Reshaping a nanobody against a bacterial restriction endonuclease

The target is a restriction endonuclease, or possibly one domain of it, from the Terrabacteria group. The site of interest lies mostly on helices near the two ends of its chain, where hydrophobic side chains sit among charged ones. All structures here are computed, and every change in binding reflects how a prediction model rates that variant's interface, with nothing measured.

Target sequence: MSGEEFEEFIAKIFCKMGYIANVTQYSHDFGVDIIAEKDGRKIGIQAKCYANPVSNSAIQEIVAGIKYYDCQKGLVITNNIFTKAAIELAQANSIQLWDRKKLEEKISETFS

Starting nanobody: EVQLVESGGGLVQAGGSLRLSCVASGIKFVDKFTAWYRQPPGNERDWVATIYKSFTFYADSVKGRFTVSRDNAKNTLYLQMNSLEPEDTATYYCWDDHKAIWGQGTLVTVSS

Co-folded model of the target and the binder:
């Protein structure tokens, strides 16, 4: 399962939620995989499809990336869970997190 | 012409299993959201499961009991239903998000 496939999946989910969502054309070194826009608000999104819990390094990356892309919100999404450190750092930086459970809830809402 | 044709429904005792199929013509399932929904008698249509490439998601009521899968070579979507309960009684529908079309449905009746 490739990270590119997961990014495409997340972008399409956001489109179904009413966003204009596009996978970024630059490398992941800018810290944002998807930009989703609705009602003049931009969300910078990292999509992490890891076998292991997502660490706080992902939060560090998206904090920089949302500044680079001038996003109003940052969101990290995974098909797994986050480490305690990642959760704490996200709270400190107002980064929203969707672990697998939250992702499942959003998909349920989107297809209901 | 685009069509989705569900099959595999029938009468089954509680605790039993069924496998539903949905064969598509005029479209390909690959790289698309495809889903199963169900409509219990006298009730609204409920989301059951969604598949996108290798990603699968389930309604809470069926998680652990139902498995959605796809065979791209046969252009067929499947729903394996195990540990069936009387509340699973419904007409089951295949849904293709890209063309926003439904199949005609296949009736599943679970007797106690």
């Amino acid at each position: 399962m490739s990270g590119e496939e997961f990014e495409e999946f997340i972008a399409k989910i956001f489109c179904k939620m009413g966003y204009i969502a596009n996978v970024t054309q630059y490398s992941h070194d800018f810290g944002v995989d998807i930009i989703a826009e609705k009602d003049g608000r931009k969300i910078g999104i990292q999509a992490k499809c890891y076998a292991n819990p997502v660490s706080n390094s992902a939060i560090q990356e998206i904090v920089a990336g949302i500044k680079y892309y001038d996003c109003q919100k940052g969101l990290v999404i995974t098909n797994n869970i986050f480490t305690k450190a990642a959760i704490e750092l996200a709270q400190a930086n107002s980064i929203q997190l969707w672990d697998r459970k939250k992702l499942e809830e959003k998909i349920s809402e989107t297809f209901s | 012409e685009v069509q989705l044709v569900e099959s595999g429904g029938g009468l089954v005792q509680a605790g039993g299993s069924l496998r539903l199929s949905c064969v598509a013509s005029g479209i390909k399932f690959v790289d698309k959201f495809t889903a199963w929904y169900r409509q219990p008698p006298g009730n609204e249509r409920d989301w059951v499961a969604t598949i996108y490439k290798s990603f699968t998601f389930y309604a809470d009521s069926v998680k652990g009991r139902f498995t959605v899968s796809r065979d791209n070579a046969k252009n067929t979507l499947y729903l394996q239903m195990n540990s069936l309960e009387p509340e699973d009684t419904a007409t089951y529908y295949c849904w293709d998000d890209h063309k926003a079309i439904w199949g005609q449905g296949t009736l599943v009746t679970v007797s106690s």

Numbering runs sequentially along each chain, with no antibody scheme. In the starting model, the nanobody's CDR2 residues Y52, F55 and F57 gather around target F9, and F33 in CDR1 lies between target F9 and F111. Framework residues Y37 and W47 also meet target F111. Each mutant is built on and compared with the reference, the best design so far, beginning with this one.

The first mutant combines Y52->R, S54->A and F55->W in CDR2, and predicted affinity falls sharply. In the reference, Y52 rests against target F9 and K12, S54 grazes target M1 and E5, and F55 nestles among target M1, E5, F6, F9 and C49. The model cannot place the mutant confidently. Arginine may be unwelcome beside a lysine, or tryptophan too bulky, and the reference stays.

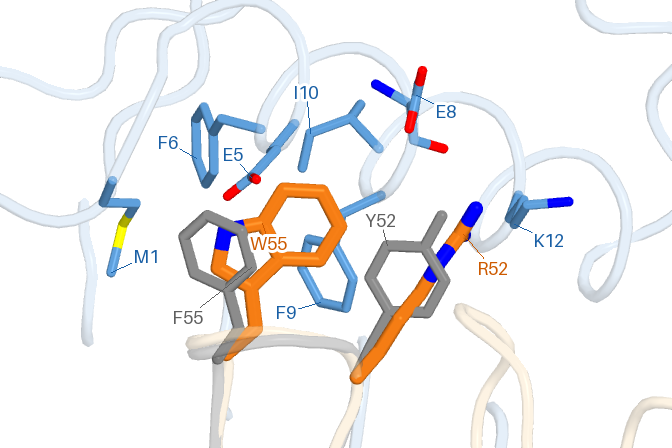
F55->W and Y52->R laid onto the reference pose near target F6, F9 and K12, with old side chains gray, new ones orange and target residues blue. Only one of the repeated predictions is pictured each time, with dashes for its possible hydrogen bonds; the discussion ignores those that don't recur across predictions.

Y52->F with T56->A is predicted to be advantageous. F52 keeps the tyrosine's contacts with target F9 and K12 and adds target E8, while A56 brushes target R100, where threonine had no steady partner. A ring without a hydroxyl plausibly suits this largely nonpolar spot, though either mutation could be responsible. Both carry into the new reference, even though nanobody D31 now sits near the like-charged target E8.

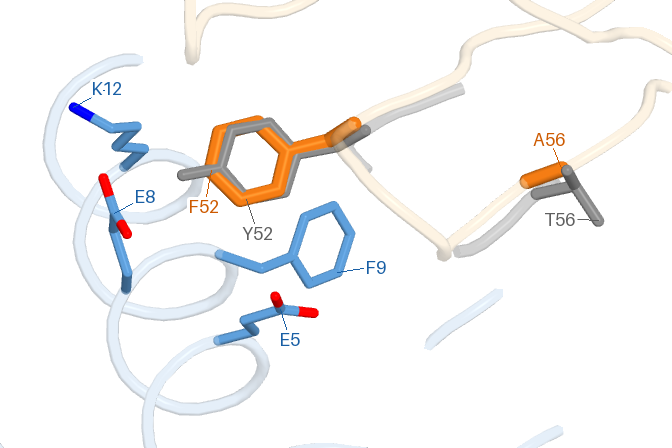
Y52->F and T56->A, shown with target E8, F9 and K12.

Making T50->Y, F52->L and F55->I together is predicted to be severely damaging. No reliable pose emerges. The mutant gives up the rings that lie against target F9 and its neighbors, and puts a large side chain where the small T50 meets target F111. Either could spoil the fit.

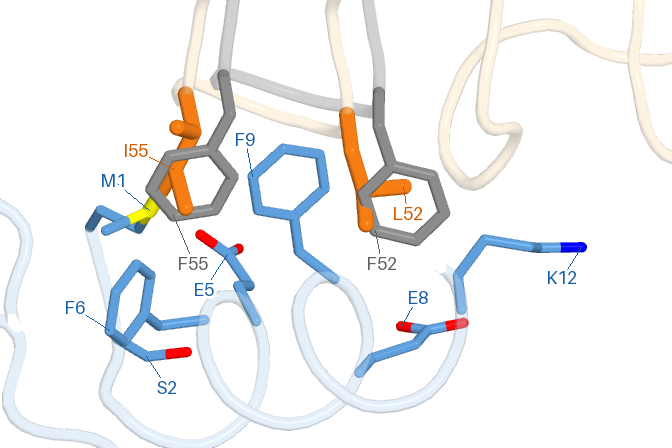
F55->I and F52->L beside target E5, F6, F9 and K12.

Predicted affinity also drops steeply with F52->V and D97->M. In the reference, D97 in CDR3 forms a salt bridge with target K16, which methionine cannot do, and valine has much less reach than F52. The mutant's placement is uncertain, so these are only likely causes.

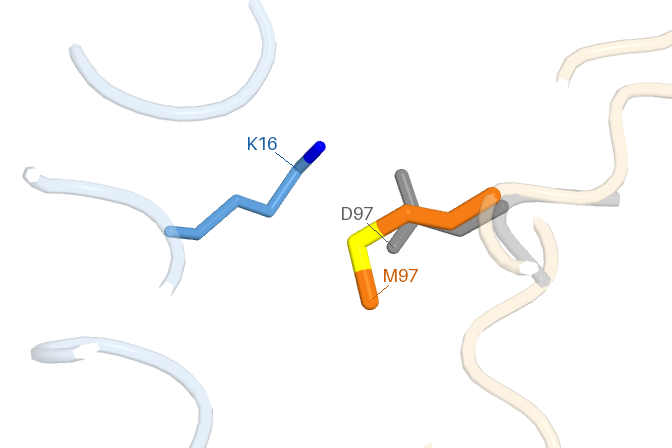
D97->M laid onto the reference pose next to target K16.

The pair F33->V and F52->L brings a large fall in predicted affinity. F33 touches target F9, K12, I13, K16 and F111, whereas valine reaches only K12 and F111. Leucine at 52 holds target F9 but lets go of E8 and K12. Shrinking both side chains probably leaves the helix around target F9 too thinly covered, despite a new backbone hydrogen bond from A56 to target R100.

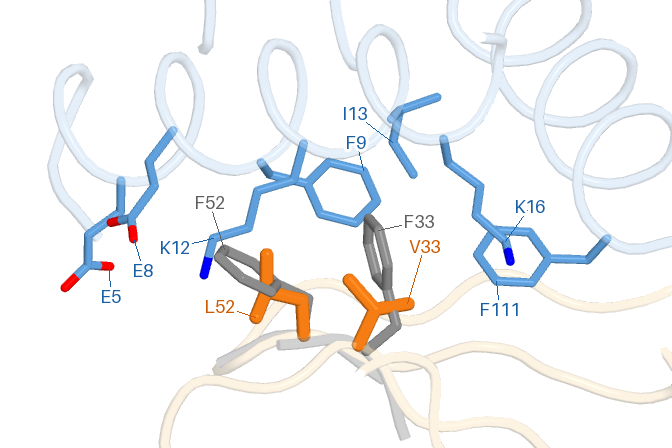
F33->V and F52->L, with target F9, K12, I13, K16 and F111.

F33->T with S54->P is predicted to be very damaging, and the model finds no convincing arrangement. Threonine is short and polar for a position between target F9 and F111. S54 only skims target E5, but proline there could distort the CDR2 turn.

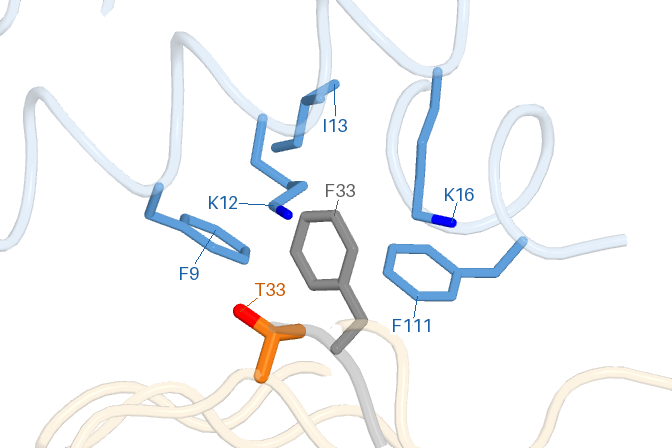
F33->T facing target F9, K12, I13 and F111.

With T50->D, F52->N and F57->K, predicted affinity plunges. The old side chains cover a greasy strip: T50 meets target F111, F52 meets target F9, and F57 spans target F9, L103, E104 and I107. There is no trustworthy pose to inspect, but burying polar and charged groups against that strip is likely to be costly.

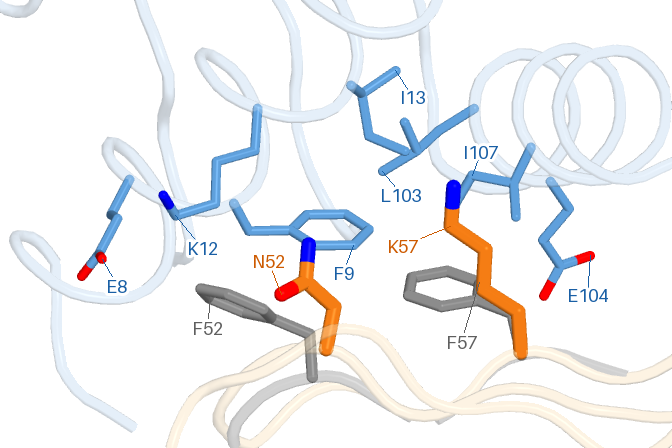
F57->K and F52->N laid onto the reference pose near target F9, L103 and I107.

D31->H and F55->S together are predicted to be heavily damaging, again without a dependable pose. Histidine removes the CDR1 negative charge near target E8, which might be expected to help. Serine, however, cannot replace the ring that lies against target M1, E5, F6 and F9, making it the likelier culprit.

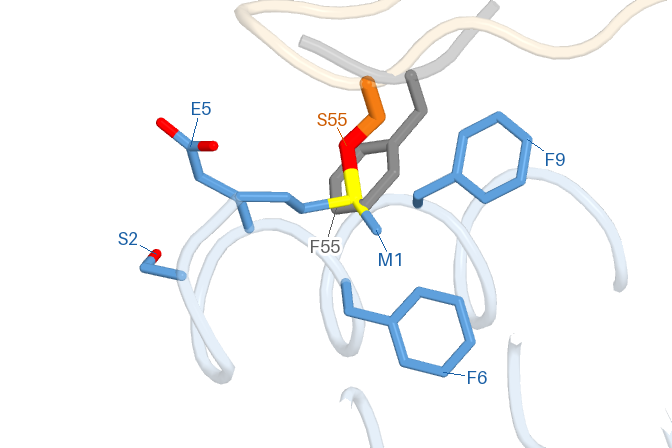
F55->S beside target M1, E5, F6 and F9.

Next come D31->G, T34->L and K53->S, and predicted affinity rises. Glycine removes the charge near target E8, and its backbone hydrogen-bonds to target K12. S53 trades the lysine's salt bridge with target E8 for a hydrogen bond to target E5. Position 34 makes no steady contact before or after. Meanwhile, the A56 backbone and F57 both engage target R100. Relieved repulsion and a better seated CDR2 may explain the gain, though no single mutation can be credited. All three enter the new reference.

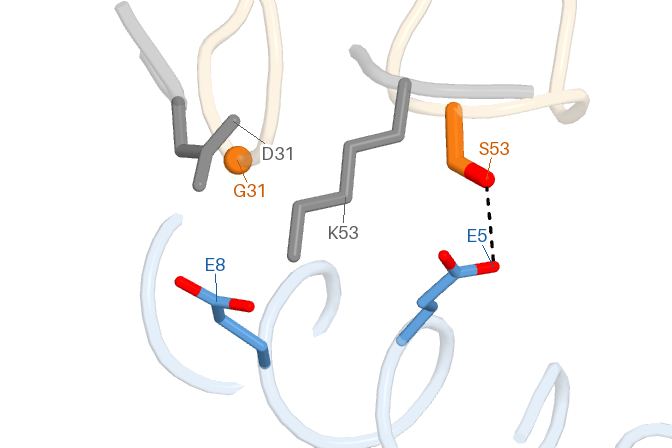
K53->S and D31->G, shown with target E5 and E8.

F52->Y paired with F55->A is predicted to be strongly damaging. The tyrosine hydrogen-bonds to target E8, and polar contacts appear elsewhere, including a salt bridge from nanobody K32 to that same glutamate. But alanine touches only target M1, abandoning the E5, F6 and C49 contacts of F55. G31 also loses target K12, and T50 loses target F111. The new polar contacts apparently cannot pay for the lost packing.

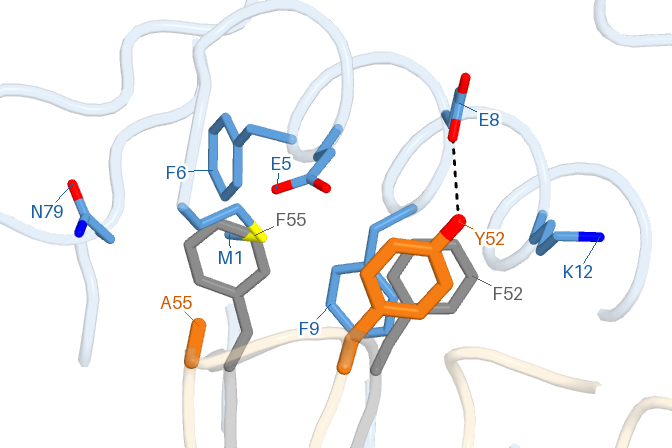
F52->Y and F55->A among target M1, E5, F6, E8 and F9.

Predicted affinity falls a long way for F52->R with D97->A. The model cannot settle on a pose. Arginine brings positive charge toward target K12, and alanine removes the partner of target K16, so both changes plausibly work against this lysine-bearing stretch of helix.

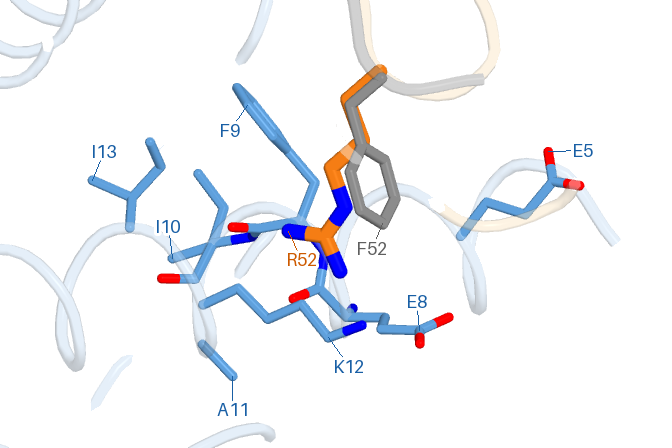
F52->R laid onto the reference pose near target E8, F9 and K12.

The combination T50->M, F52->N and A56->D is predicted to do major damage. Methionine extends beyond target F111 to F9 and I107, and D56 adds a salt bridge to target R100. Asparagine, though, gives up target E8, F9 and K12 and only grazes E5. In CDR1, G31 loses its hydrogen bond and F33 slips off target I13 and K16. Losing the ring at 52 may outweigh the added contacts.

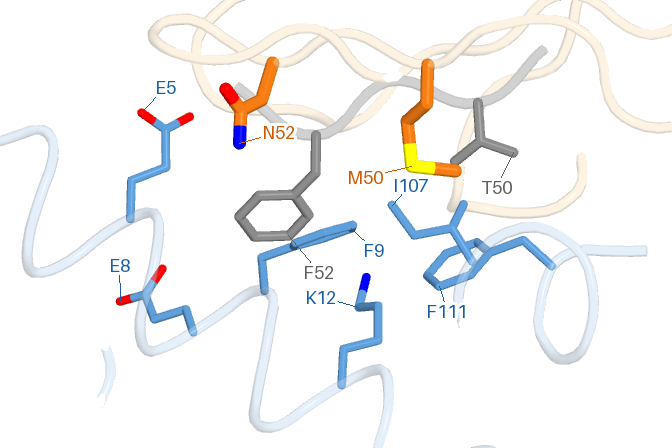
F52->N and T50->M, with target E5, F9, K12, I107 and F111.

G31->E with F55->Y lowers predicted affinity. E31 has no steady contact, so the hydrogen bond to target K12 is gone. Y55 keeps target E5, F6 and C49 and adds M1 and F9, but A56 and F57 both part from target R100. The extra hydroxyl may shift the loop, or the restored negative charge may be unwelcome.

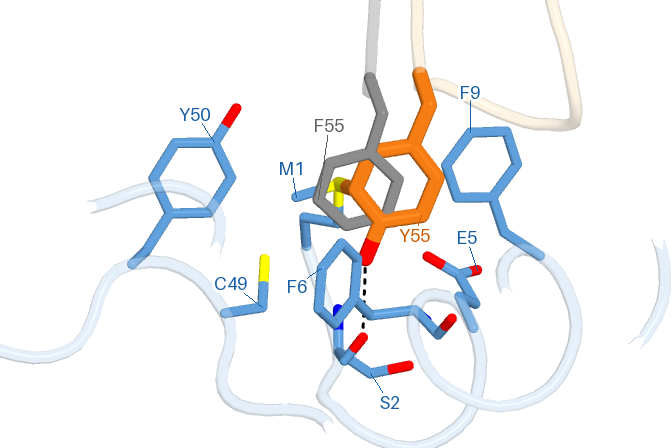
F55->Y beside target M1, E5, F6, F9 and C49.

Mutating F52->Y and F55->V is predicted to be damaging, though less drastically than the version with alanine. Y52 retains only target F9, and valine touches target M1, E5 and F9 but misses F6 and C49. The links to target K12 from G31 and to target R100 disappear, and nanobody D60 approaches the like-charged target E104. Valine seems to be only a partial stand-in for the ring.

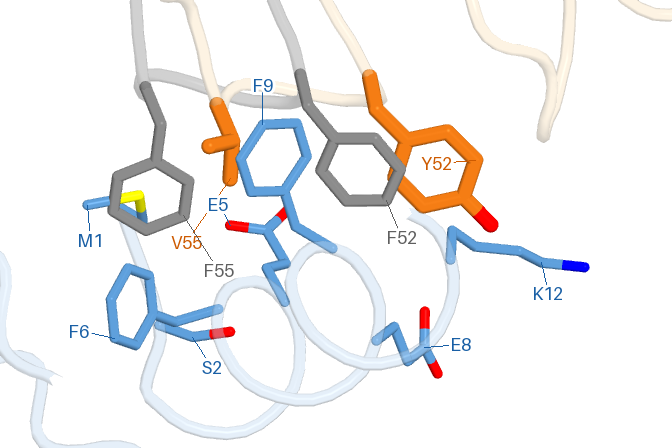
F55->V and F52->Y near target M1, E5, F6 and F9.

G31->Y, T50->G and F57->H send predicted affinity far down, leaving no credible pose. Glycine removes the side chain that meets target F111, and histidine is smaller and more polar than the ring lying across target F9, L103 and I107. Tyrosine might also crowd the spot where G31 approaches target K12.

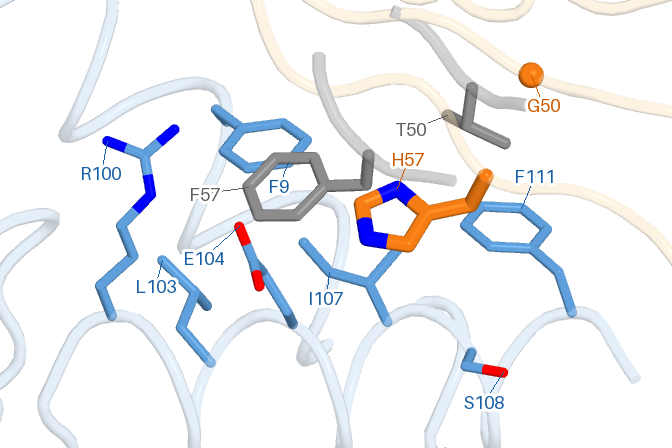
F57->H and T50->G, with target F9, L103, I107 and F111.

In CDR1, K32->R with F33->L is predicted to be advantageous. Position 32 has no steady target contact in either form. Leucine keeps target F9, K12 and F111 while releasing I13 and K16, and the G31 hydrogen bond is lost. Elsewhere, A35 now meets target F111 and F52 reaches target E5. Unlike valine, leucine still reaches target F9, and it may let its neighbors settle closer, but the contacts do not fully explain the gain. This mutant becomes the reference.

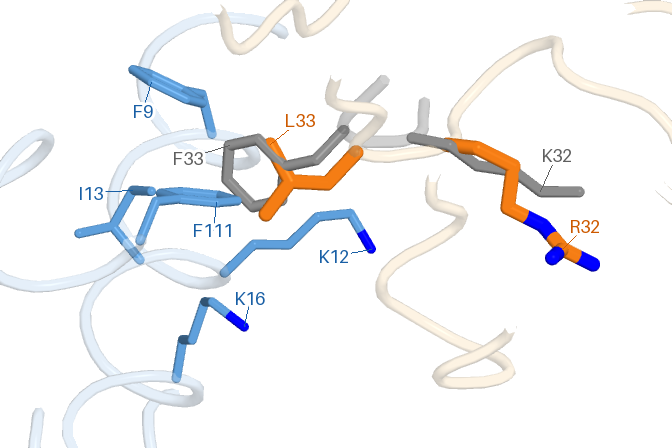
F33->L and K32->R, shown with target F9, K12, I13, K16 and F111.

A56->T, F57->Y and H98->E are predicted to be tolerated, with affinity about unchanged. Y57 keeps target F9, L103, E104 and I107 and hydrogen-bonds to target N79, while positions 56 and 57 both lose target R100. Position 98 in CDR3 has no steady contact either way. The gain and loss may cancel, and the reference stays.

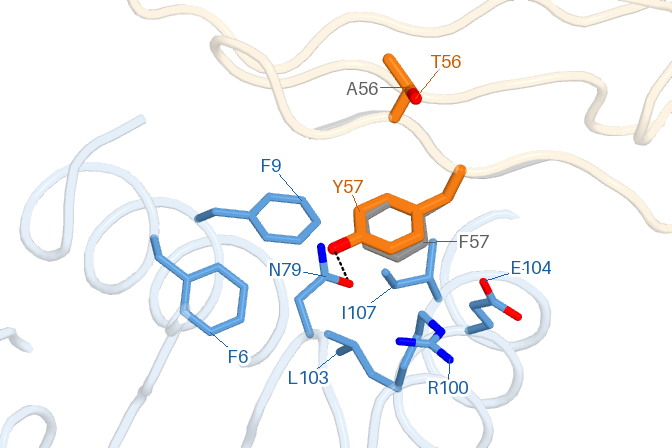
F57->Y and A56->T among target F9, N79, R100, L103 and I107.

The best design overall is therefore the one reached with K32->R and F33->L, which also carries D31->G, T34->L, Y52->F, K53->S and T56->A. Its interface is modelled with confidence, and its predicted affinity is far above that of the start.

Final nanobody: EVQLVESGGGLVQAGGSLRLSCVASGIKFVGRLLAWYRQPPGNERDWVATIFSSFAFYADSVKGRFTVSRDNAKNTLYLQMNSLEPEDTATYYCWDDHKAIWGQGTLVTVSS

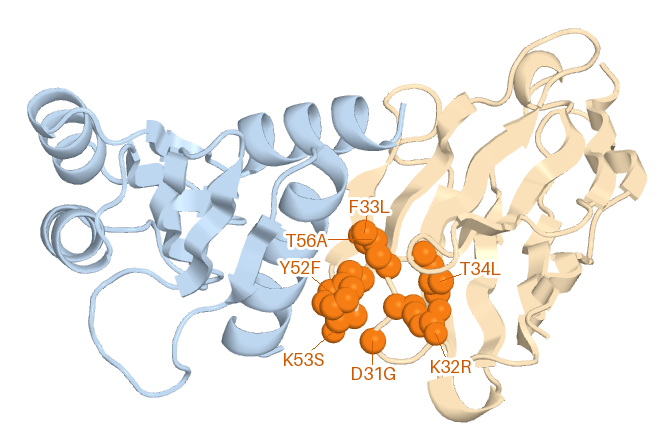
The whole final complex, with the target pale blue, the nanobody pale orange and the side chains that differ from the start as orange spheres.

The predictions favor a binder that covers the target's hydrophobic strip with three CDR2 rings: F52 against target F9 and K12, F55 against target F6 and C49, and phenylalanine or tyrosine at 57 across target F9, L103 and I107. Nanobody position 33 suits leucine or phenylalanine, long enough to bridge target F9 and F111. Nanobody A35, W47 and T50 surround target F111, while Y37 hydrogen-bonds to its backbone.

Around that core, the favored design has glycine at 31, serine at 53 bonding to target E5, alanine at 56 beside target R100, and salt bridges from K63 to target E104 and from D97 to target K16. Because mutations always came in groups, these individual preferences are inferences. The predictions argue against small or charged replacements for the CDR2 rings, short side chains at 33, and probably negative charge at 31. Above all, they disfavor trading hydrophobic coverage for extra polar contacts at the rim.